Target, a DUF402 domain-containing protein from Eisenbergiella: MKKLEIKHVRLIYDEWKCIERKSYRQKRIKNPDFSGFLALIDIERVKEKQVWSWGQESLTVCDDGMKWLIIVPENGKYAVTVYMNQEYRPVLWYIDIIDGIGVDEDGMFFVSDLFLDLLVSPEGEVKEEDRDELEAALEQGVITECQFAQADRTAQELRLYLEKNFQEFWVSCGRRLEEIMVQGN

Starting minibinder: RRRRAEEAARRLFRFLRKTGGGDDDALEEFREEIRELADELGVDYDEDDNTIEALRQLAERVLAALRAQ

Modelled complex:
Amino acid sequence: MKKLEIKHVRLIYDEWKCIERKSYRQKRIKNPDFSGFLALIDIERVKEKQVWSWGQESLTVCDDGMKWLIIVPENGKYAVTVYMNQEYRPVLWYIDIIDGIGVDEDGMFFVSDLFLDLLVSPEGEVKEEDRDELEAALEQGVITECQFAQADRTAQELRLYLEKNFQEFWVSCGRRLEEIMVQGN
Amino acid sequence: RRRRAEEAARRLFRFLRKTGGGDDDALEEFREEIRELADELGVDYDEDDNTIEALRQLAERVLAALRAQ
């Protein structure tokens, strides 16, 4: 039986060895419109581009010149990664259900991954992935019933929100991109 | 069996989503498993192409072969 664990995911994503060169920036935002944590990865060079399956289609998510925008609202219940092409056009929104965000001793933002994910296409199609891992984590005692219920509730609320408000979601992510690009660090 | 191939492909796709194919040892384990399934189903592949993309495409072709049966 494979042992699961809650992953400590640093937003710089250095574990993606296919990326040879990238730049990284992060920013804490406290505005009336949005409070939370932002990160932006500008992928400069890869060893091999990464293509994912999406039904009977494929999506390029990692290649020279692509950008990843990471958005974590203050409440710390989910993290959105906006995979963008070389022209900053979204190709996929990947939403990780999480149990909080923190800051490591070196200042790097990180999230605690609760296994469950939502994937959103530019057409607004929403897919849920890895619920079997969330269920297994509960069975193994890696997460509590409270964490499981919170993850499940967050995913349900997000799906309902996205079904009715996809265009607002898209525009909101674009505002976060503008916010992290305006101020160089 | 069809279920085995579907589960192996799903595990590979999850691995790629979570890690970008990062661990060479784990990637080789997936490659061995998917190629074994391909051999059982008569799906051809280039034994010298060890790219992640070749593996992903092979998994898709294995799934397609199952649906055609």
């Amino acid at each position: 039986m494979k042992k699961l664990e809650i992953k400590h995911v640093r937003l710089i994503y250095d574990e993606w060895k296919c990326i040879e060169r990238k730049s990284y920036r992060q920013k804490r935002i406290k505005n009336p419109d949005f409070s939370g944590f932002l990160a932006l990865i500008d992928i400069e060079r890869v060893k091999e581009k990464q293509v994912w399956s999406w039904g009977q289609e494929s999506l390029t998510v990692c290649d020279d010149g692509m950008k990843w925008l990471i958005i974590v609202p203050e409440n710390g219940k989910y993290a959105v990664t906006v995979y963008m092409n070389q022209e900053y056009r979204p190709v996929l929104w990947y939403i990780d259900i999480i149990d909080g965000i923190g800051v490591d001793e070196d200042g790097m933002f990180f999230v605690s991954d609760l296994f469950l994910d939502l994937l959103v296409s530019p057409e607004g199609e929403v897919k849920e992935e890895d619920r079997d891992e969330l269920e297994a984590a509960l069975e193994q005692g890696v997460i509590t019933e409270c964490q499981f219920a919170q993850a499940d509730r967050t995913a349900q609320e997000l799906r309902l929100y996205l079904e009715k408000n996809f265009q607002e979601f898209w525009v909101s992510c674009g505002r976060r991109l503008e916010e992290i690009m305006v101020q160089g660090n | 069996r069809r279920r085995r191939a579907e589960e192996a492909a799903r595990r590979l796709f999850r691995f790629l989503r979570k890690t970008g194919g990062g661990d060479d040892d784990a990637l080789e384990e997936f490659r061995e498993e998917i190629r074994e399934l391909a051999d059982e189903l008569g799906v051809d592949y280039d034994e010298d192409d060890n790219t992640i993309e070749a593996l992903r495409q092979l998994a898709e072709r294995v799934l397609a072969a199952l649906r055609a049966q």

All structures and binding changes described here were predicted by computation, not measured.

## Design 1: K18F

Predicted engagement of the target by the K18F variant waned sharply. In the starting binder, which served as the first template, Lys18 on helix 1 formed salt bridges with the target's Asp96, Asp113 and Asp117. With phenylalanine there, the binder could not be placed reliably. The likely cause was that an uncharged ring could not pair with this acidic cluster. Lys18 stayed.

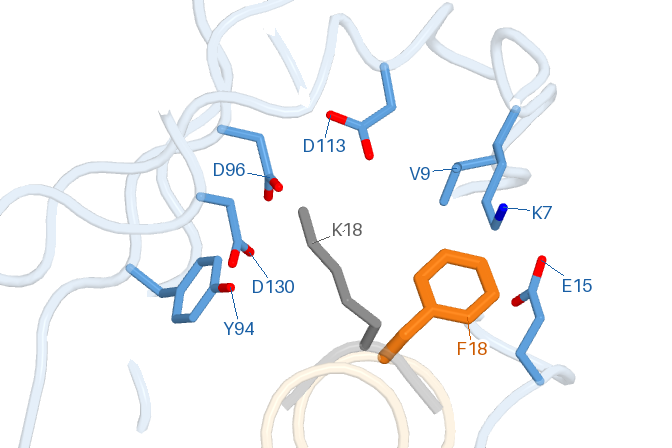
K18F near the target's Asp96, Asp113 and Asp130, with the old side chain gray, the new one orange and target residues blue. Dashes in these pictures mark polar contacts in a single prediction; the discussion ignores those that don't recur across predictions.

## Design 2: G20S+E60D

The predicted effect of G20S+E60D on binding was strongly negative. The binder's loop residue Gly20 had grazed the target's Trp16, Cys18 and Gln50, while Glu60 on helix 3 had hydrogen-bonded to target Ser53. No dependable complex emerged for the variant. Serine may have restricted the loop, or the shorter aspartate may have fallen short of Ser53, but this design could not separate the two. Both edits were dropped.

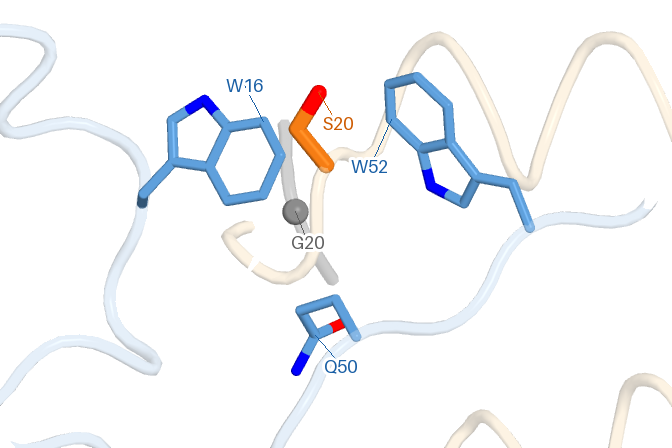
G20S beside the target's Trp16, Gln50 and Trp52.

## Design 3: G22S+E53D

According to the prediction, the G22S+E53D variant bound the target better than the template. In the binder's loop, Gly22 had only brushed target Glu15 and Lys17, whereas Ser22 hydrogen-bonded to the backbone of both and packed against Lys17. Nearby, binder Gly20 gained a backbone hydrogen bond to target Gln50. On helix 3, Asp53 kept the backbone hydrogen bond that Glu53 had made to target Glu48 and added packing against target Val51.

A small hydroxyl side chain suits exposed backbone and plausibly anchored the loop, though neither edit was tested alone. This design became the template.

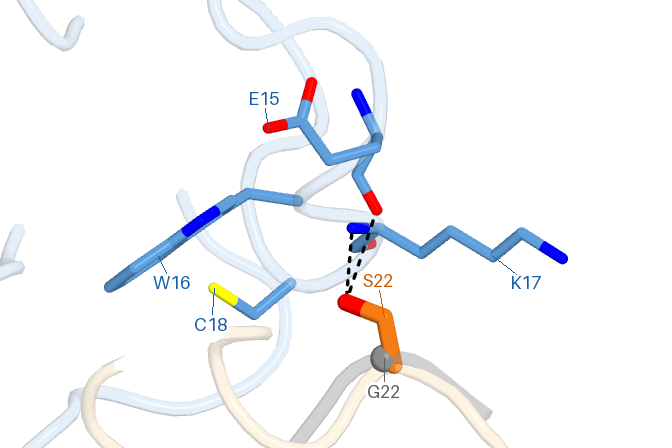
G22S alongside the target's Glu15, Trp16, Lys17 and Cys18.

## Design 4: I52V

Once the binder acquired I52V, the complex was predicted to be less stable. Ile52 on helix 3 had rested against target Glu48 and made a backbone hydrogen bond to it. Valine, one carbon smaller, did the same, so the contacts did not explain the loss. The template kept Ile52.

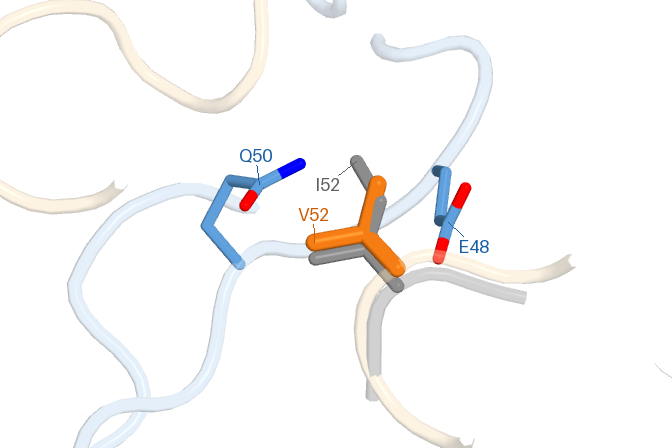
I52V next to the target's Glu48 and Gln50.

## Design 5: T19K+I52N

T19K+I52N in the binder strongly disfavored modelled binding. Thr19 on helix 1 had made glancing contact with target Trp16, and binder Ile52 had lain against target Glu48. The variant had no trustworthy placement. A long, charged lysine may have crowded the end of the helix, or polar asparagine may have replaced useful hydrophobic bulk. Neither edit was carried forward.

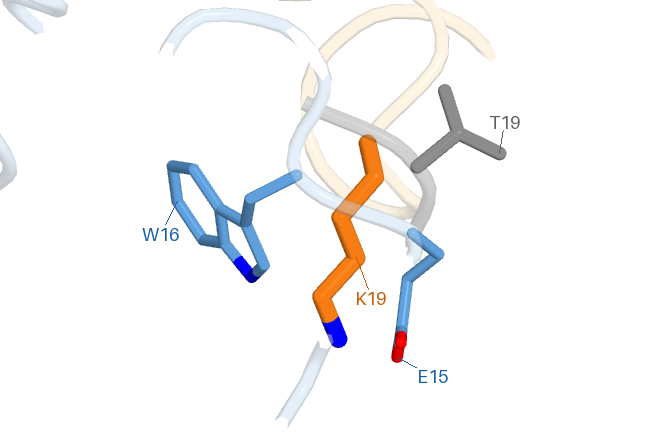
T19K near the target's Glu15 and Trp16.

## Design 6: F13Y

When it came to F13Y, predicted binding got much worse. Phe13 on binder helix 1 had no consistent contact with the target in this template, and the tyrosine variant could not be positioned with confidence. The contacts therefore left it unclear why an added hydroxyl cost so much. Phe13 was retained.

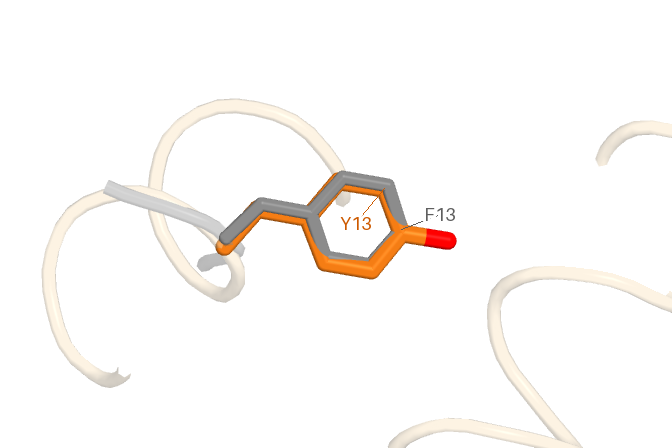
F13Y on the binder, with no target residue close enough to be drawn.

## Design 7: R17V

Computed engagement of the target fell steeply with R17V. Arg17 on binder helix 1 had packed against the target's Trp52, Tyr94 and Glu129, hydrogen-bonded to Tyr94 and formed a salt bridge with Asp130. Short, neutral valine offered neither the reach nor the charge for this aromatic and acidic patch, which probably explained why no convincing complex formed. The template was unchanged.

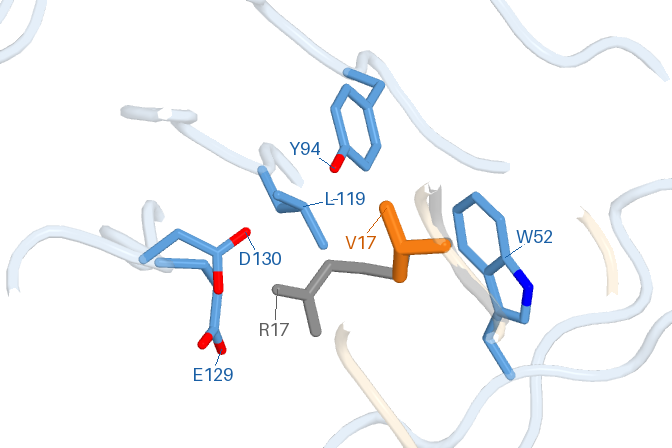
R17V, with the variant laid onto the template's pose, among the target's Trp52, Tyr94, Glu129 and Asp130.

## Design 8: R14N+I52V

The effect of R14N+I52V on computed binding was severely negative. Arg14 on binder helix 1, although close to the like charge of target Lys2, had formed salt bridges with the target's Asp130, Asp132 and Glu133. The variant's position on the target was uncertain. Because I52V alone had done less harm, losing the arginine's charge probably added to the damage. Both edits were discarded.

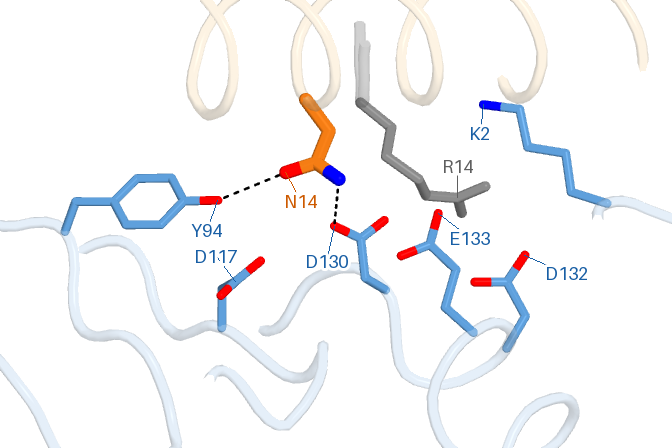
R14N near the target's Lys2, Asp130, Asp132 and Glu133.

## Design 9: R10K

The prediction had the R10K variant binding better than the template. Arg10 on binder helix 1 had formed a salt bridge with target Asp132 in the starting design, but only skimmed it in the current template. Lys10 restored that bridge. Since the charge was the same, the gain likely came from how lysine's compact tip met the carboxylate. This design became the template.

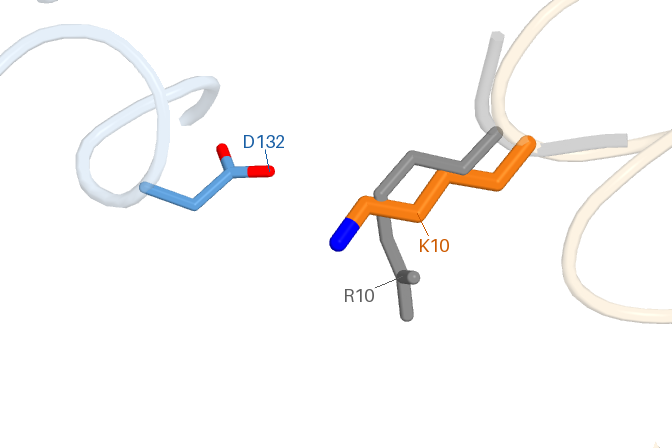
R10K beside the target's Asp132.

## Design 10: L16Q

With L16Q in the binder, the complex was expected to be more stable. Leu16 on helix 1 had made only faint contact with the target's Trp16 and Trp52. Gln16 packed against target Trp52 and hydrogen-bonded to the backbone of target Val51, which leucine's side chain could not do. These gains apparently outweighed the loss of packing between binder Ile52 and target Glu48. L16Q joined the template.

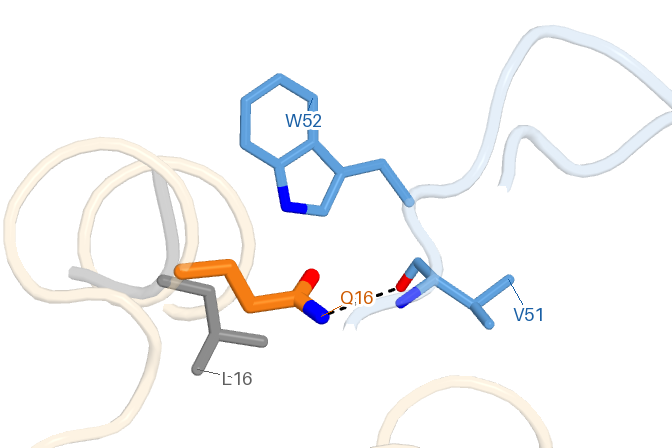
L16Q next to the target's Val51 and Trp52.

## Design 11: Q16L+T19S

Q16L+T19S within binder helix 1 heavily disfavored predicted binding. Returning to leucine gave up the hydrogen bond to target Val51 and the packing against target Trp52, while Ser19, like Thr19, scarcely met the target. Elsewhere, binder Arg17 lost its hydrogen bond to target Tyr94, and binder Arg56 stopped packing against target Ser53. Design 10 suggested that the reversal contributed, but T19S may have had its own cost. The template kept Gln16 and Thr19.

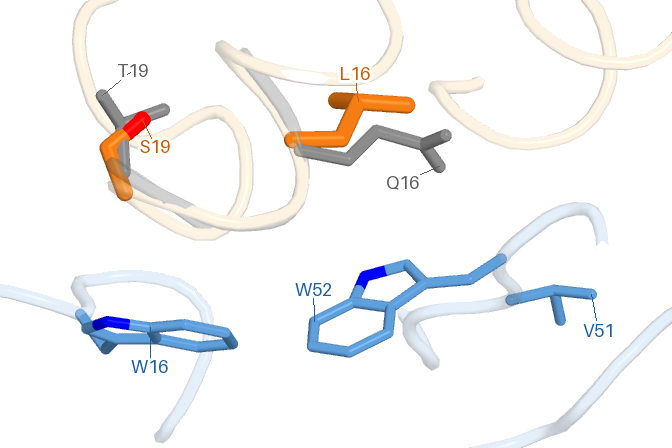
Q16L+T19S near the target's Trp16, Val51 and Trp52.

## Design 12: E60I

As for E60I, modelled binding got far worse. Glu60 on binder helix 3 had both hydrogen-bonded to target Ser53 and packed against it, and the variant yielded no reliable arrangement. Isoleucine's branched hydrocarbon side chain could not accept a hydrogen bond from serine, a plausible reason for the loss. Glu60 stayed.

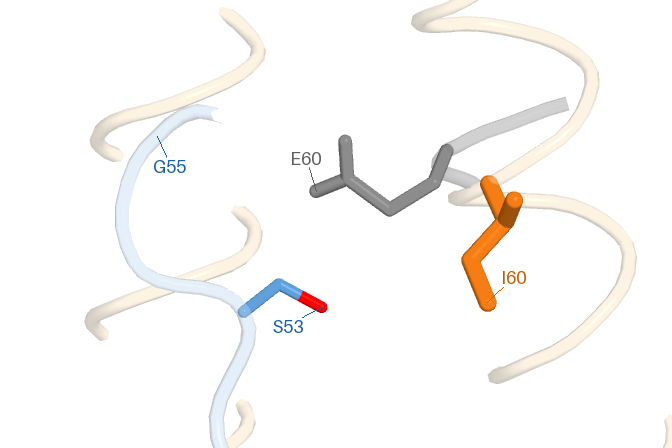
E60I beside the target's Ser53 and Gly55.

## Design 13: F13Y

Predicted engagement by the F13Y variant dropped sharply on this template too. By now binder Phe13 was nestled against the target's Trp52, Leu119 and Glu129. Tyr13 lost the Trp52 contact and lay only loosely by target Ser53, Leu119 and Glu129. Its hydroxyl may have been too bulky or polar for the site, although the loss in design 6, where Phe13 lacked this packing, suggested that more was involved. The edit was again dropped.

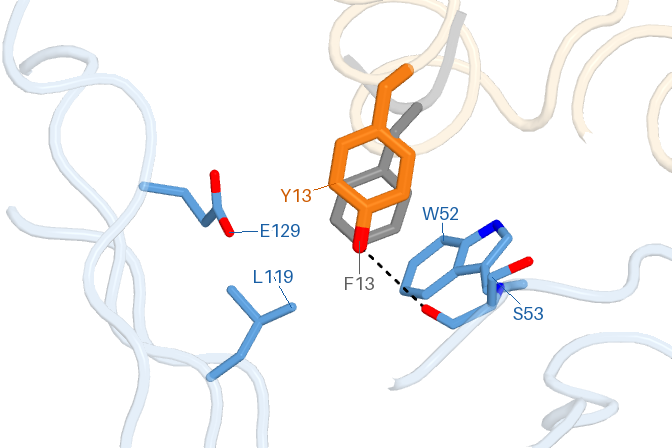
F13Y among the target's Trp52, Ser53, Leu119 and Glu129.

## Design 14: R14L+R17V

R14L+R17V had a strongly negative effect on predicted binding. On binder helix 1, Arg14 had paired with the target's Asp130, Asp132 and Glu133, and Arg17 with its Asp117, Glu129 and Asp130. No credible pose was found once both were hydrophobic. The acidic surface had presumably lost its charge partners, in line with designs 7 and 8, though the share due to R14L was unknown. Both arginines were kept.

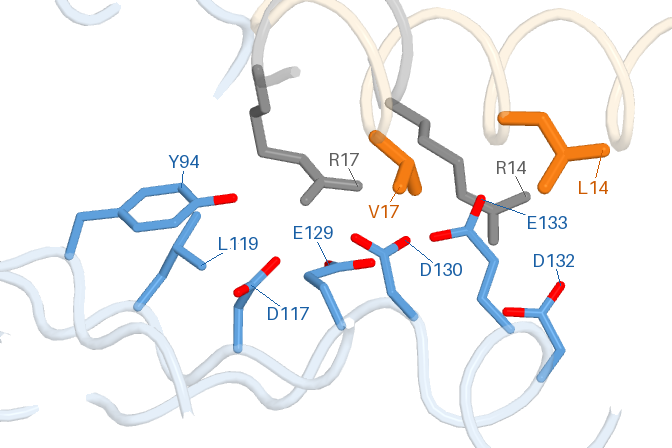
R14L+R17V, with the variant laid onto the template's pose, near the target's Asp117, Glu129, Asp130, Asp132 and Glu133.

## Design 15: E60D

According to the prediction, the E60D variant bound far worse than the template. Binder Asp60 kept the charge of Glu60 but hardly reached target Ser53, losing both the hydrogen bond and the packing. One helical turn away, Arg56 lost its packing and hydrogen bond with target Val51. Binder Lys18 traded target Asp130 for Asp96, and binder Ser22 gained packing against target Trp16, evidently without compensating. Together with E60I, this suggested that the position needed both length and a hydrogen-bond acceptor. The edit was not kept.

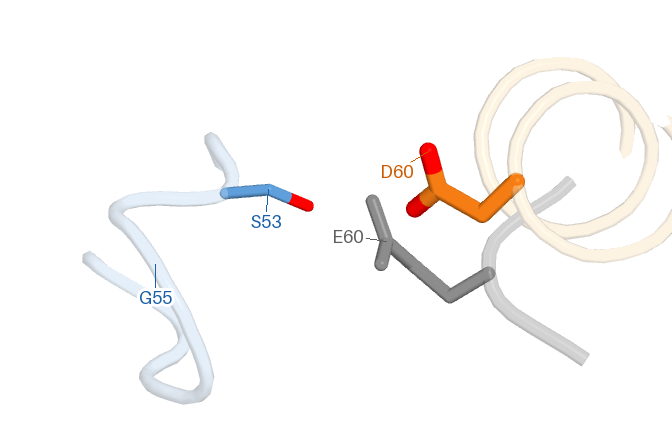
E60D beside the target's Ser53 and Gly55.

## The best design

Design 10 was the best overall. It carried R10K+L16Q+G22S+E53D, had a confidently modelled interface and was predicted to bind far better than the starting binder.

Its sequence: RRRRAEEAAKRLFRFQRKTGGSDDDALEEFREEIRELADELGVDYDEDDNTIDALRQLAERVLAALRAQ

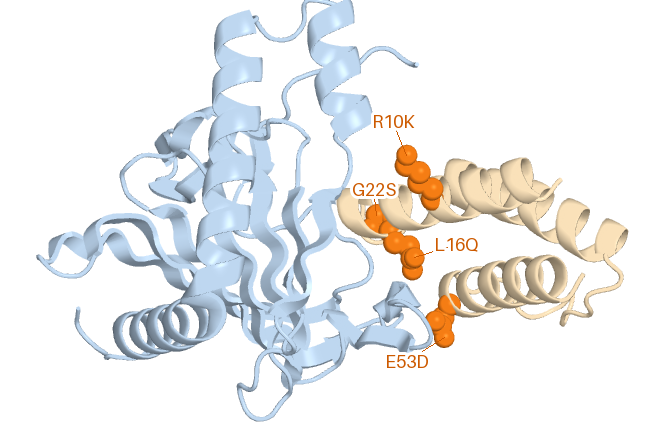
The whole final complex, with the target pale blue, the binder pale orange and side chains that differ from the start as orange spheres.

## What the target wanted

The predictions favored a positively charged face on binder helix 1, made of Lys10, Arg14, Arg17 and Lys18, opposite the target's Asp113, Asp117, Glu129, Asp130, Asp132 and Glu133. Beside it, they preferred phenylalanine at binder position 13 against target Trp52 and Leu119, and glutamine at 16 to reach the backbone of target Val51.

In the binder's loop, the favored small residues Gly20 and Ser22 hydrogen-bonded to target Gln50 and to the backbone of target Glu15 and Lys17, respectively, though Ser22 was only tested together with Asp53. On helix 3, Ile52, Asp53, Arg56 and Glu60 held the target's stretch from Glu48 to Ser53, with position 60 calling for glutamate's full reach.

The predictions argued against removing positive charge at binder positions 14, 17 or 18, adding a hydroxyl at 13, trimming Ile52, and making Glu60 shorter or hydrophobic. Even conservative edits mattered, and the designs with predicted gains each added a polar contact while leaving the charged face intact.